Swaps in an antibody Fv against a pyridoxamine 5'-phosphate oxidase family protein

The target was a pyridoxamine 5'-phosphate oxidase family protein from Actinomycetes. The site comprised its N-terminal strand, the following loop and helix, and a few residues from later in the chain.

Target sequence: MSIPVDPADLRQALADFDSGYLLTTSSPQVKVVTVDPVAGDDGTLRIAGPGRGTLRNLAENPTVTVVFPPRERHGYTLLVDGTATTDGEDVLVTATAAVLHRPAAHADGPLPPEGCGHDCAPIGG

Starting Fv: VH: QVQLQQSGPRLVRPSQTLSLTCAISGDSVSSTDLGWSWIRQSPSRGLEWLGRTYYKTEWFNDYAVSVKSRITVNPDTSRNQFTLQLNSVTPEDTALYYCARETTDLPELYFDYWGQGTLVTVSS VL: QSALTQPASVSGSPGQSITISCTGTSSDVEDLAGVSWYQQHPDKAPKVLLYDVSERPSGVSSRFSGSKSGNTASLTISGLQAEDQADYHCSSLAGSYRTVFGGGTKLTVL

Here is the predicted structure of the unmutated complex.
Amino acid sequence: MSIPVDPADLRQALADFDSGYLLTTSSPQVKVVTVDPVAGDDGTLRIAGPGRGTLRNLAENPTVTVVFPPRERHGYTLLVDGTATTDGEDVLVTATAAVLHRPAAHADGPLPPEGCGHDCAPIGG
Amino acid sequence: QVQLQQSGPRLVRPSQTLSLTCAISGDSVSSTDLGWSWIRQSPSRGLEWLGRTYYKTEWFNDYAVSVKSRITVNPDTSRNQFTLQLNSVTPEDTALYYCARETTDLPELYFDYWGQGTLVTVSS
Amino acid sequence: QSALTQPASVSGSPGQSITISCTGTSSDVEDLAGVSWYQQHPDKAPKVLLYDVSERPSGVSSRFSGSKSGNTASLTISGLQAEDQADYHCSSLAGSYRTVFGGGTKLTVL
Repeated sequence: MSIPVDPADLRQALADFDSGYLLTTSSPQVKVVTVDPVAGDDGTLRIAGPGRGTLRNLAENPTVTVVFPPRERHGYTLLVDGTATTDGEDVLVTATAAVLHRPAAHADGPLPPEGCGHDCAPIGG
Repeated sequence: QVQLQQSGPRLVRPSQTLSLTCAISGDSVSSTDLGWSWIRQSPSRGLEWLGRTYYKTEWFNDYAVSVKSRITVNPDTSRNQFTLQLNSVTPEDTALYYCARETTDLPELYFDYWGQGTLVTVSS
Repeated sequence: QSALTQPASVSGSPGQSITISCTGTSSDVEDLAGVSWYQQHPDKAPKVLLYDVSERPSGVSSRFSGSKSGNTASLTISGLQAEDQADYHCSSLAGSYRTVFGGGTKLTVL
């Protein structure tokens, strides 16, 4: 299940997440680093000092994805695609697309509260 | 027991600001799991969600495109209430206005408690 | 015009099943995310029947069920009763944080 997120709403979306992962590519393998991006109101994420390997990758390929895992085991993942520029040791990501994604096995939402259940239909109803 | 009690004027002149208040009992307006919305209903447009306010890491607002240039929804934590202000009203803003509580977890946004409704007429 | 289209009216007899549709008609309604259904009797506020397509809040009869296929969500009421005569509204997300309602459906129980 995927819910599109307007890049202009990223600061609002990040209120539900903690640290993320910045994925960069330019070598045989994707490089992944843990980051704490700060969202602007304009579809940007600022990332402080993600490391020289990341900066080297960005010099060759500015295309990035930032992944924010859910706080809860079956919650939504936020996926942010964009392009990045460097500012000294920092990185500015300009988002081009963002989505909230949850695996189809959990797309039905949270389980009903205990004790609710079934005024309450028979299972299979 | 969660209750939403509305108050505010029932008649507003064109070009003025419509202001309504929704007082909350049984919950906190600053609860991080909840959102607080205004919805209106008219014969010509049916139910129309107008906007919300809610707190997570900071206060956020979302507004319907049709009113975003004229609307403000504000929390008042000291009185445990939230308000609607709709500027520059016209007779097309005549409607039955509801406040409502909702969850803030996408895609589980639904309105489980509603105020009693306030019929607001915009007329000279 | 509403981004969600519902039939203006439906009717059924006691004991029958009926289905009310809700169809997304604009790009702002991204595959009917987060569909909810509300019942509204005359002069009363709406009451939630279903959320997230098919989930029933506590106290809502299992006679109300929901489904979605493509850009159309459906509310099914089985075993129609006289008190089911009401207006029914669907809602969905429009974009990431906005909500829209359908035009509403008047159910008449004959």

All complexes were computed models, and all binding outcomes were predictions drawn from them rather than measurements. HC and LC mark the binder's heavy and light chains, and residues with neither tag belong to the target. Numbering runs sequentially along each chain.

Round 1. The predicted annotation for LC Y97->S was strongly affinity-reducing. In CDR-L3, the tyrosine had rested against target D9 and Q12, and with serine the complex could not be modelled reliably. Serine kept a hydroxyl but lacked the ring, so the reach and broad surface of tyrosine probably mattered here. The starting design remained the incumbent, the best so far.

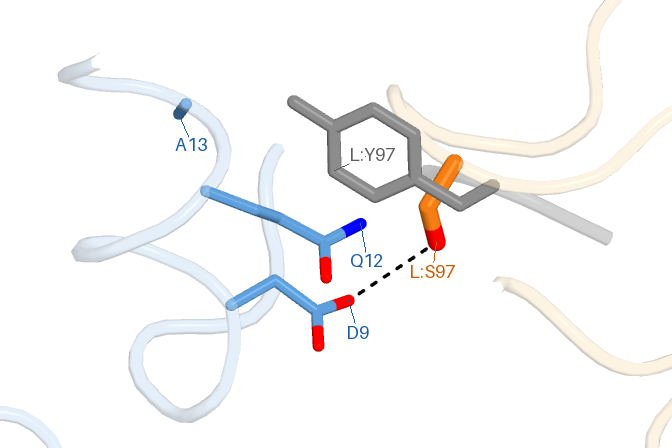
LC Y97->S beside target D9, Q12 and A13, with the old side chain gray, the new one orange and target residues blue. Each close-up shows one of several predicted models, with close polar atoms joined by dashes; the text follows the consensus of the predictions, so the two can differ.

Round 2. For this binder, LC E55->D was predicted to be about binding-neutral. Neither acid made lasting contact with the target from this CDR-L2 position, which may be why shortening it mattered little. The pose shifted, with LC S96 gaining a hydrogen bond to the target D6 backbone and HC P107 leaving M1. The swap was not kept.

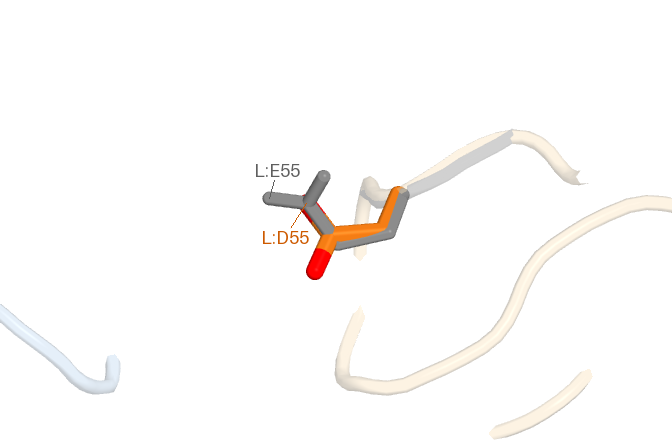
LC E55->D, with the old binder laid onto the new pose and no target residue near enough to draw.

Round 3. Evaluated HC T57->Y/HC F60->Y/LC S58->L. This binder was predicted to bind far more weakly than the incumbent. In CDR-H2, HC T57 had touched target A15 and HC F60 had covered R11, Q12 and A15, while LC S58 in CDR-L2 had no regular partner. The variant could not be placed with confidence and was dropped. Extra bulk against the helix was a plausible cause, although no swap was isolated.

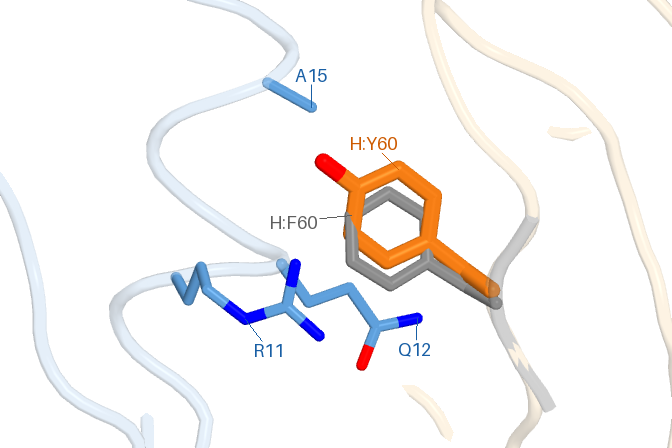
HC F60->Y beside target R11, Q12 and A15.

Round 4. When HC Y54->E/HC E102->D/HC P107->V was introduced, the prediction was tighter binding. At HC 54 in CDR-H2, glutamate kept a hydrogen bond to target Q12 without the ring's packing. In CDR-H3, HC 102 had no steady contact as either acid, and HC 107 went from touching M1 and Y76 as proline to touching I3, Y76 and L100 as valine.

The pose also moved. HC L106 reached target D16 and F17, HC T57 and HC F60 eased off A15, and framework residue HC D62 came near the like-charged D9. The added hydrophobic packing from CDR-H3 may have outweighed those costs, but the gain could only be assigned to the set. All three swaps were carried forward.

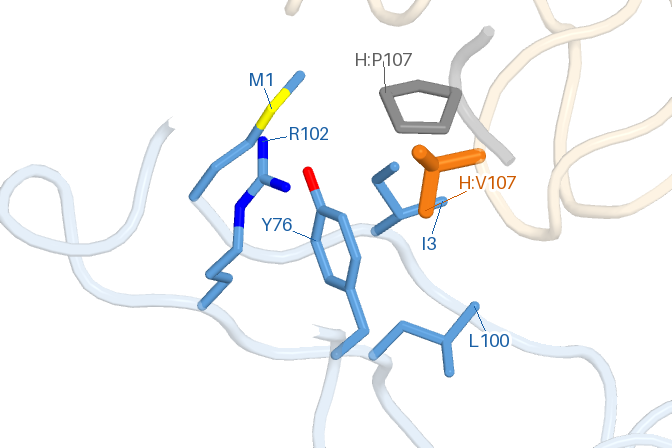
HC P107->V among target M1, I3, Y76, L100 and R102.

Round 5. The computed annotation for HC R52->A/HC F60->W was sharply affinity-reducing. In CDR-H2, HC R52 had only grazed target Q12, whereas HC F60 had lain against R11 and Q12. No dependable pose emerged. Tryptophan may have been too large, or the arginine may have supported the loop's shape. The incumbent stood.

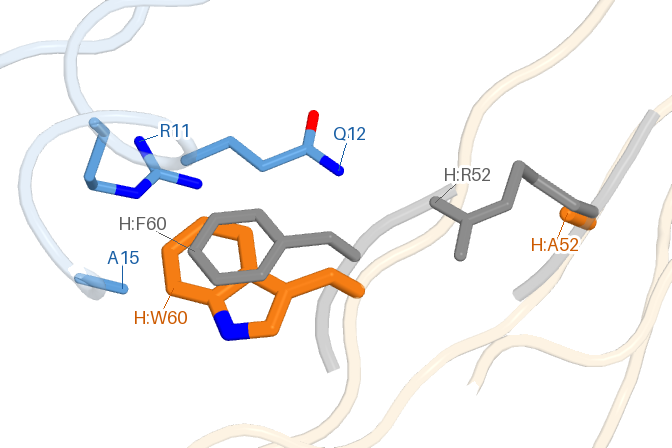
HC R52->A/HC F60->W laid onto the earlier pose, with target R11, Q12 and A15.

Round 6. For this binder, HC E58->Q was predicted to hinder binding. The CDR-H2 glutamate had formed a salt bridge with target R11, which glutamine merely brushed. Because this lone swap preserved size and removed charge, it pointed to the charge pairing as the useful feature. Glutamate was retained.

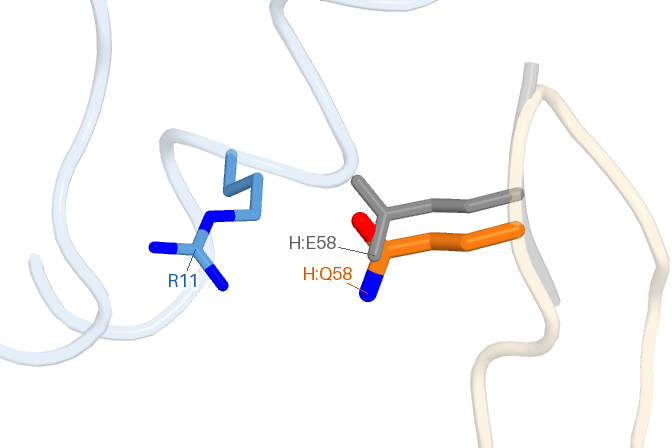
HC E58->Q beside target R11.

Round 7. Evaluated HC K56->E/HC E58->R/HC F60->L. Modelled binding was far weaker than the incumbent's. HC K56 had leaned on target A15 and D16 and formed a salt bridge with the latter, HC E58 had paired with R11, and HC F60 had covered R11 and Q12. The variant had no trustworthy pose and was discarded. Reversing both CDR-H2 charges probably turned attraction into repulsion, though losing the ring could also have contributed.

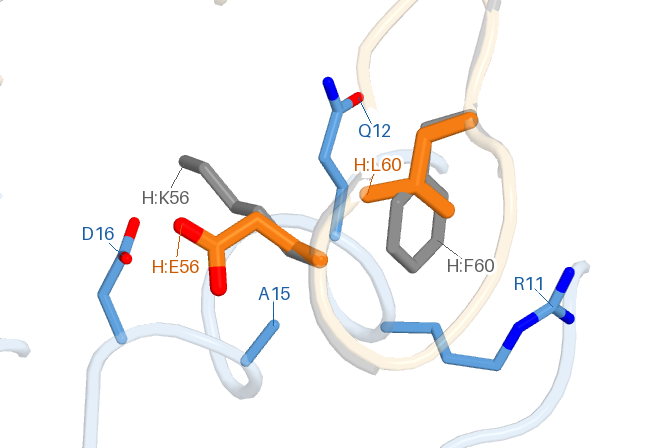
HC K56->E/HC F60->L laid onto the earlier pose, with target R11, Q12, A15 and D16.

Round 8. Introducing LC S96->A gave tighter predicted binding. The CDR-L3 serine had sat against target V5. Alanine kept that contact and added a backbone-to-backbone hydrogen bond with P4. Nearby, LC L93 gained packing with target I3, while LC Y97 lost its packing with A13. A methyl group cannot form that hydrogen bond itself, so the small nonpolar side chain probably helped the loop settle against this hydrophobic stretch. The variant became the incumbent.

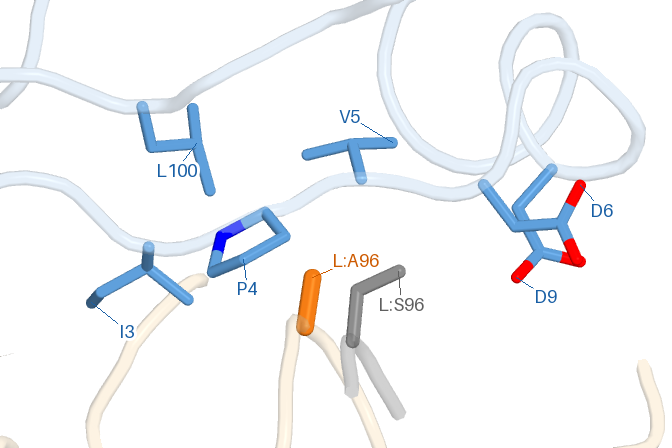
LC S96->A among target I3, P4, V5, D6, D9 and L100.

Round 9. The predicted annotation for HC V107->G/LC E30->G/LC R98->E was heavily affinity-reducing. HC V107 had contacted target I3, Y76 and L100, but glycine scarcely reached I3 in the shifted pose. LC R98 in CDR-L3 had formed a salt bridge with D9 that glutamate could not replace. LC 30 in CDR-L1 had no stable contact either way. The lost packing and lost charge pair were both plausible causes, and none of the swaps was kept.

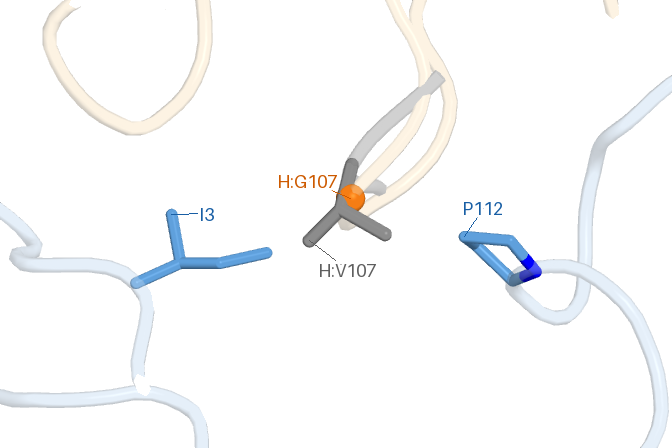
HC V107->G with target I3 and P112, the old binder laid onto the new pose.

Round 10. For this binder, HC D102->E/HC E108->R was predicted to help binding. Neither CDR-H3 position held a steady target contact before or after, and LC A33 in CDR-L1 lost its packing with target I3, so the contacts did not explain the gain. Both swaps entered the incumbent, returning HC 102 to its starting residue.

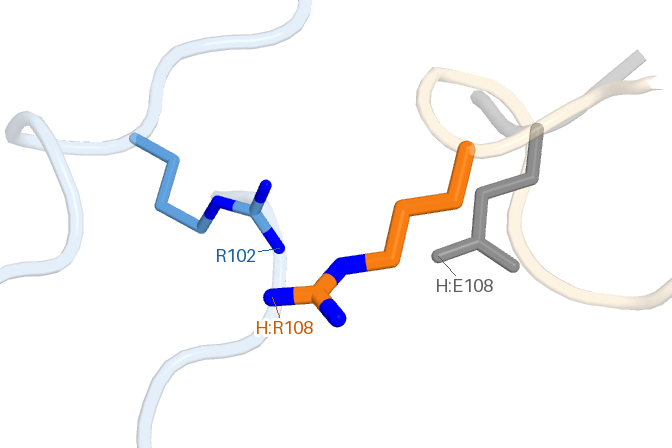
HC E108->R with target R102.

Round 11. Evaluated HC T57->W/LC A96->I. This binder was expected to bind more weakly than the incumbent. HC T57 had hardly met target A15, whereas tryptophan lay against both R11 and A15. Isoleucine at LC 96 kept the P4 backbone bond and V5 contact and also reached L100. The pose shifted, restoring LC A33 against I3 but costing HC K56 its packing with D16. The larger side chains may have gained their contacts at the expense of the overall fit. Both were dropped.

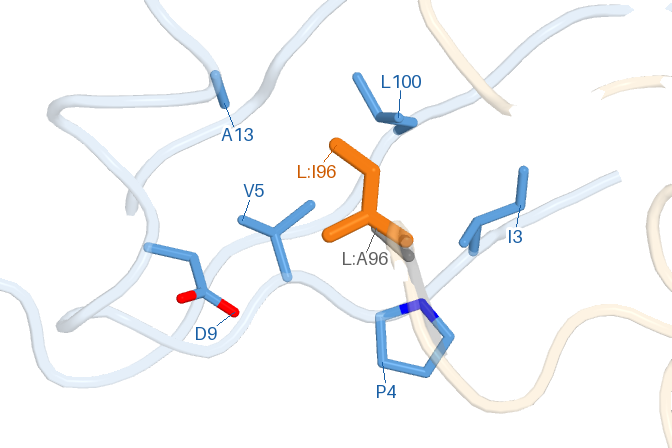
LC A96->I among target I3, P4, V5, D9, A13 and L100.

Round 12. When HC F60->M/HC V107->I was introduced, the prediction was much looser binding. Methionine at HC 60 stayed against target Q12 but lost R11. HC V107 by then only skimmed I3 and Y76, while isoleucine packed against Y76, and LC Y97 regained packing with A13. Losing the flat ring against R11 seemed the likelier cause, though the swaps were not separated. The incumbent was unchanged.

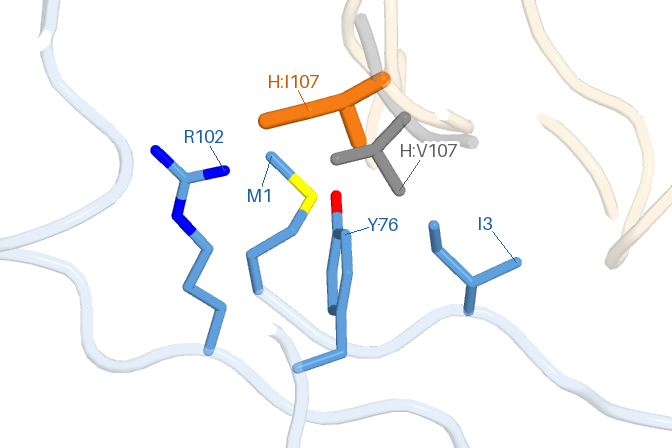
HC V107->I among target M1, I3, Y76 and R102.

Round 13. The computed annotation for HC K56->F/HC E58->S/LC R98->E was strongly affinity-reducing. HC K56 had supplied a salt bridge to target D16, packing with A15 and D16, and a hydrogen bond to the Q12 backbone. HC E58 had paired with R11, while LC R98 no longer had a steady partner. The variant gave no reliable pose and was set aside. Removing both CDR-H2 salt bridges was a likely cause, although a new acid at LC 98 may also have hurt.

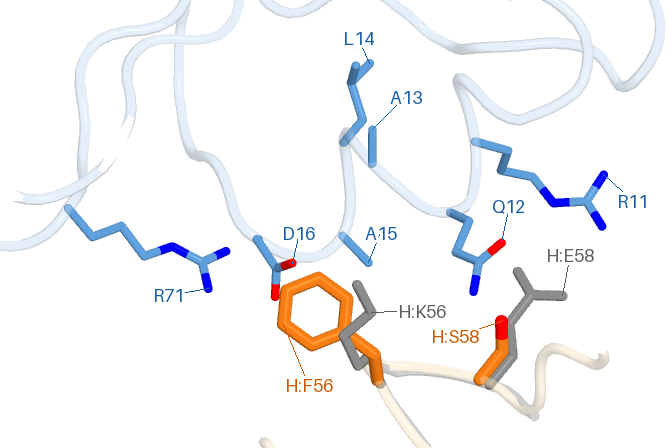
HC K56->F/HC E58->S laid onto the earlier pose, with target residues including R11, Q12, A15 and D16.

Round 14. For this binder, HC F60->D was predicted to hinder binding severely. Aspartate kept contact with target Q12 and replaced the ring's packing against R11 with a salt bridge. New packing also appeared between HC E58 and R11, HC L106 and L100, and LC A33 and I3. An added charge pair apparently could not substitute for the aromatic surface, perhaps because the acid was costly to desolvate. Phenylalanine stayed.

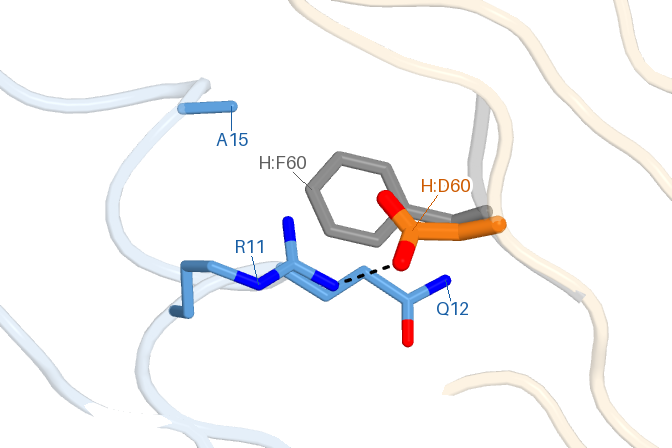
HC F60->D beside target R11, Q12 and A15.

The best design overall was the incumbent from round 10, which differed from the start by HC Y54->E/HC P107->V/HC E108->R/LC S96->A. It was predicted to bind far better than the starting Fv, and its interface was modelled with confidence.

Final Fv: VH: QVQLQQSGPRLVRPSQTLSLTCAISGDSVSSTDLGWSWIRQSPSRGLEWLGRTEYKTEWFNDYAVSVKSRITVNPDTSRNQFTLQLNSVTPEDTALYYCARETTDLVRLYFDYWGQGTLVTVSS VL: QSALTQPASVSGSPGQSITISCTGTSSDVEDLAGVSWYQQHPDKAPKVLLYDVSERPSGVSSRFSGSKSGNTASLTISGLQAEDQADYHCSSLAGAYRTVFGGGTKLTVL

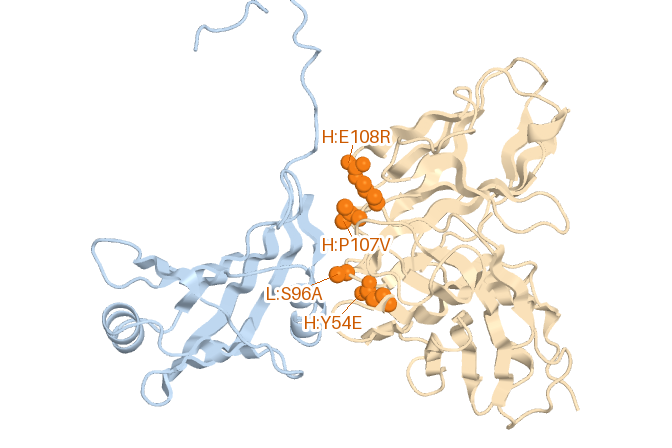
The final complex, with the target pale blue, the binder pale orange and side chains that differ from the start as orange spheres.

Against the target helix, the predictions favored complementary charges and aromatic packing. HC K56 paired with D16, HC E58 paired with R11, and HC F60 lay across R11 and Q12. Target Q12 also made hydrogen bonds with HC E54 and HC D62, while LC Y97 covered D9 and Q12 and bonded to the A13 backbone. Along the N-terminal stretch, they favored a small nonpolar residue at LC 96, beside V5 and backbone-bonded to P4, with LC L93 against I3. Glutamate at HC 54, valine at HC 107 and arginine at HC 108 were favored only as parts of combined swaps.

The predictions argued most directly against cutting LC Y97 down to serine, neutralizing HC E58 or putting an acid at HC 60. Combined swaps suggested also avoiding other replacements for HC F60, loss of the positive charge at HC 56, glutamate at LC 98, glycine at HC 107, and extra bulk at HC 57 or LC 96, even where that bulk added contacts.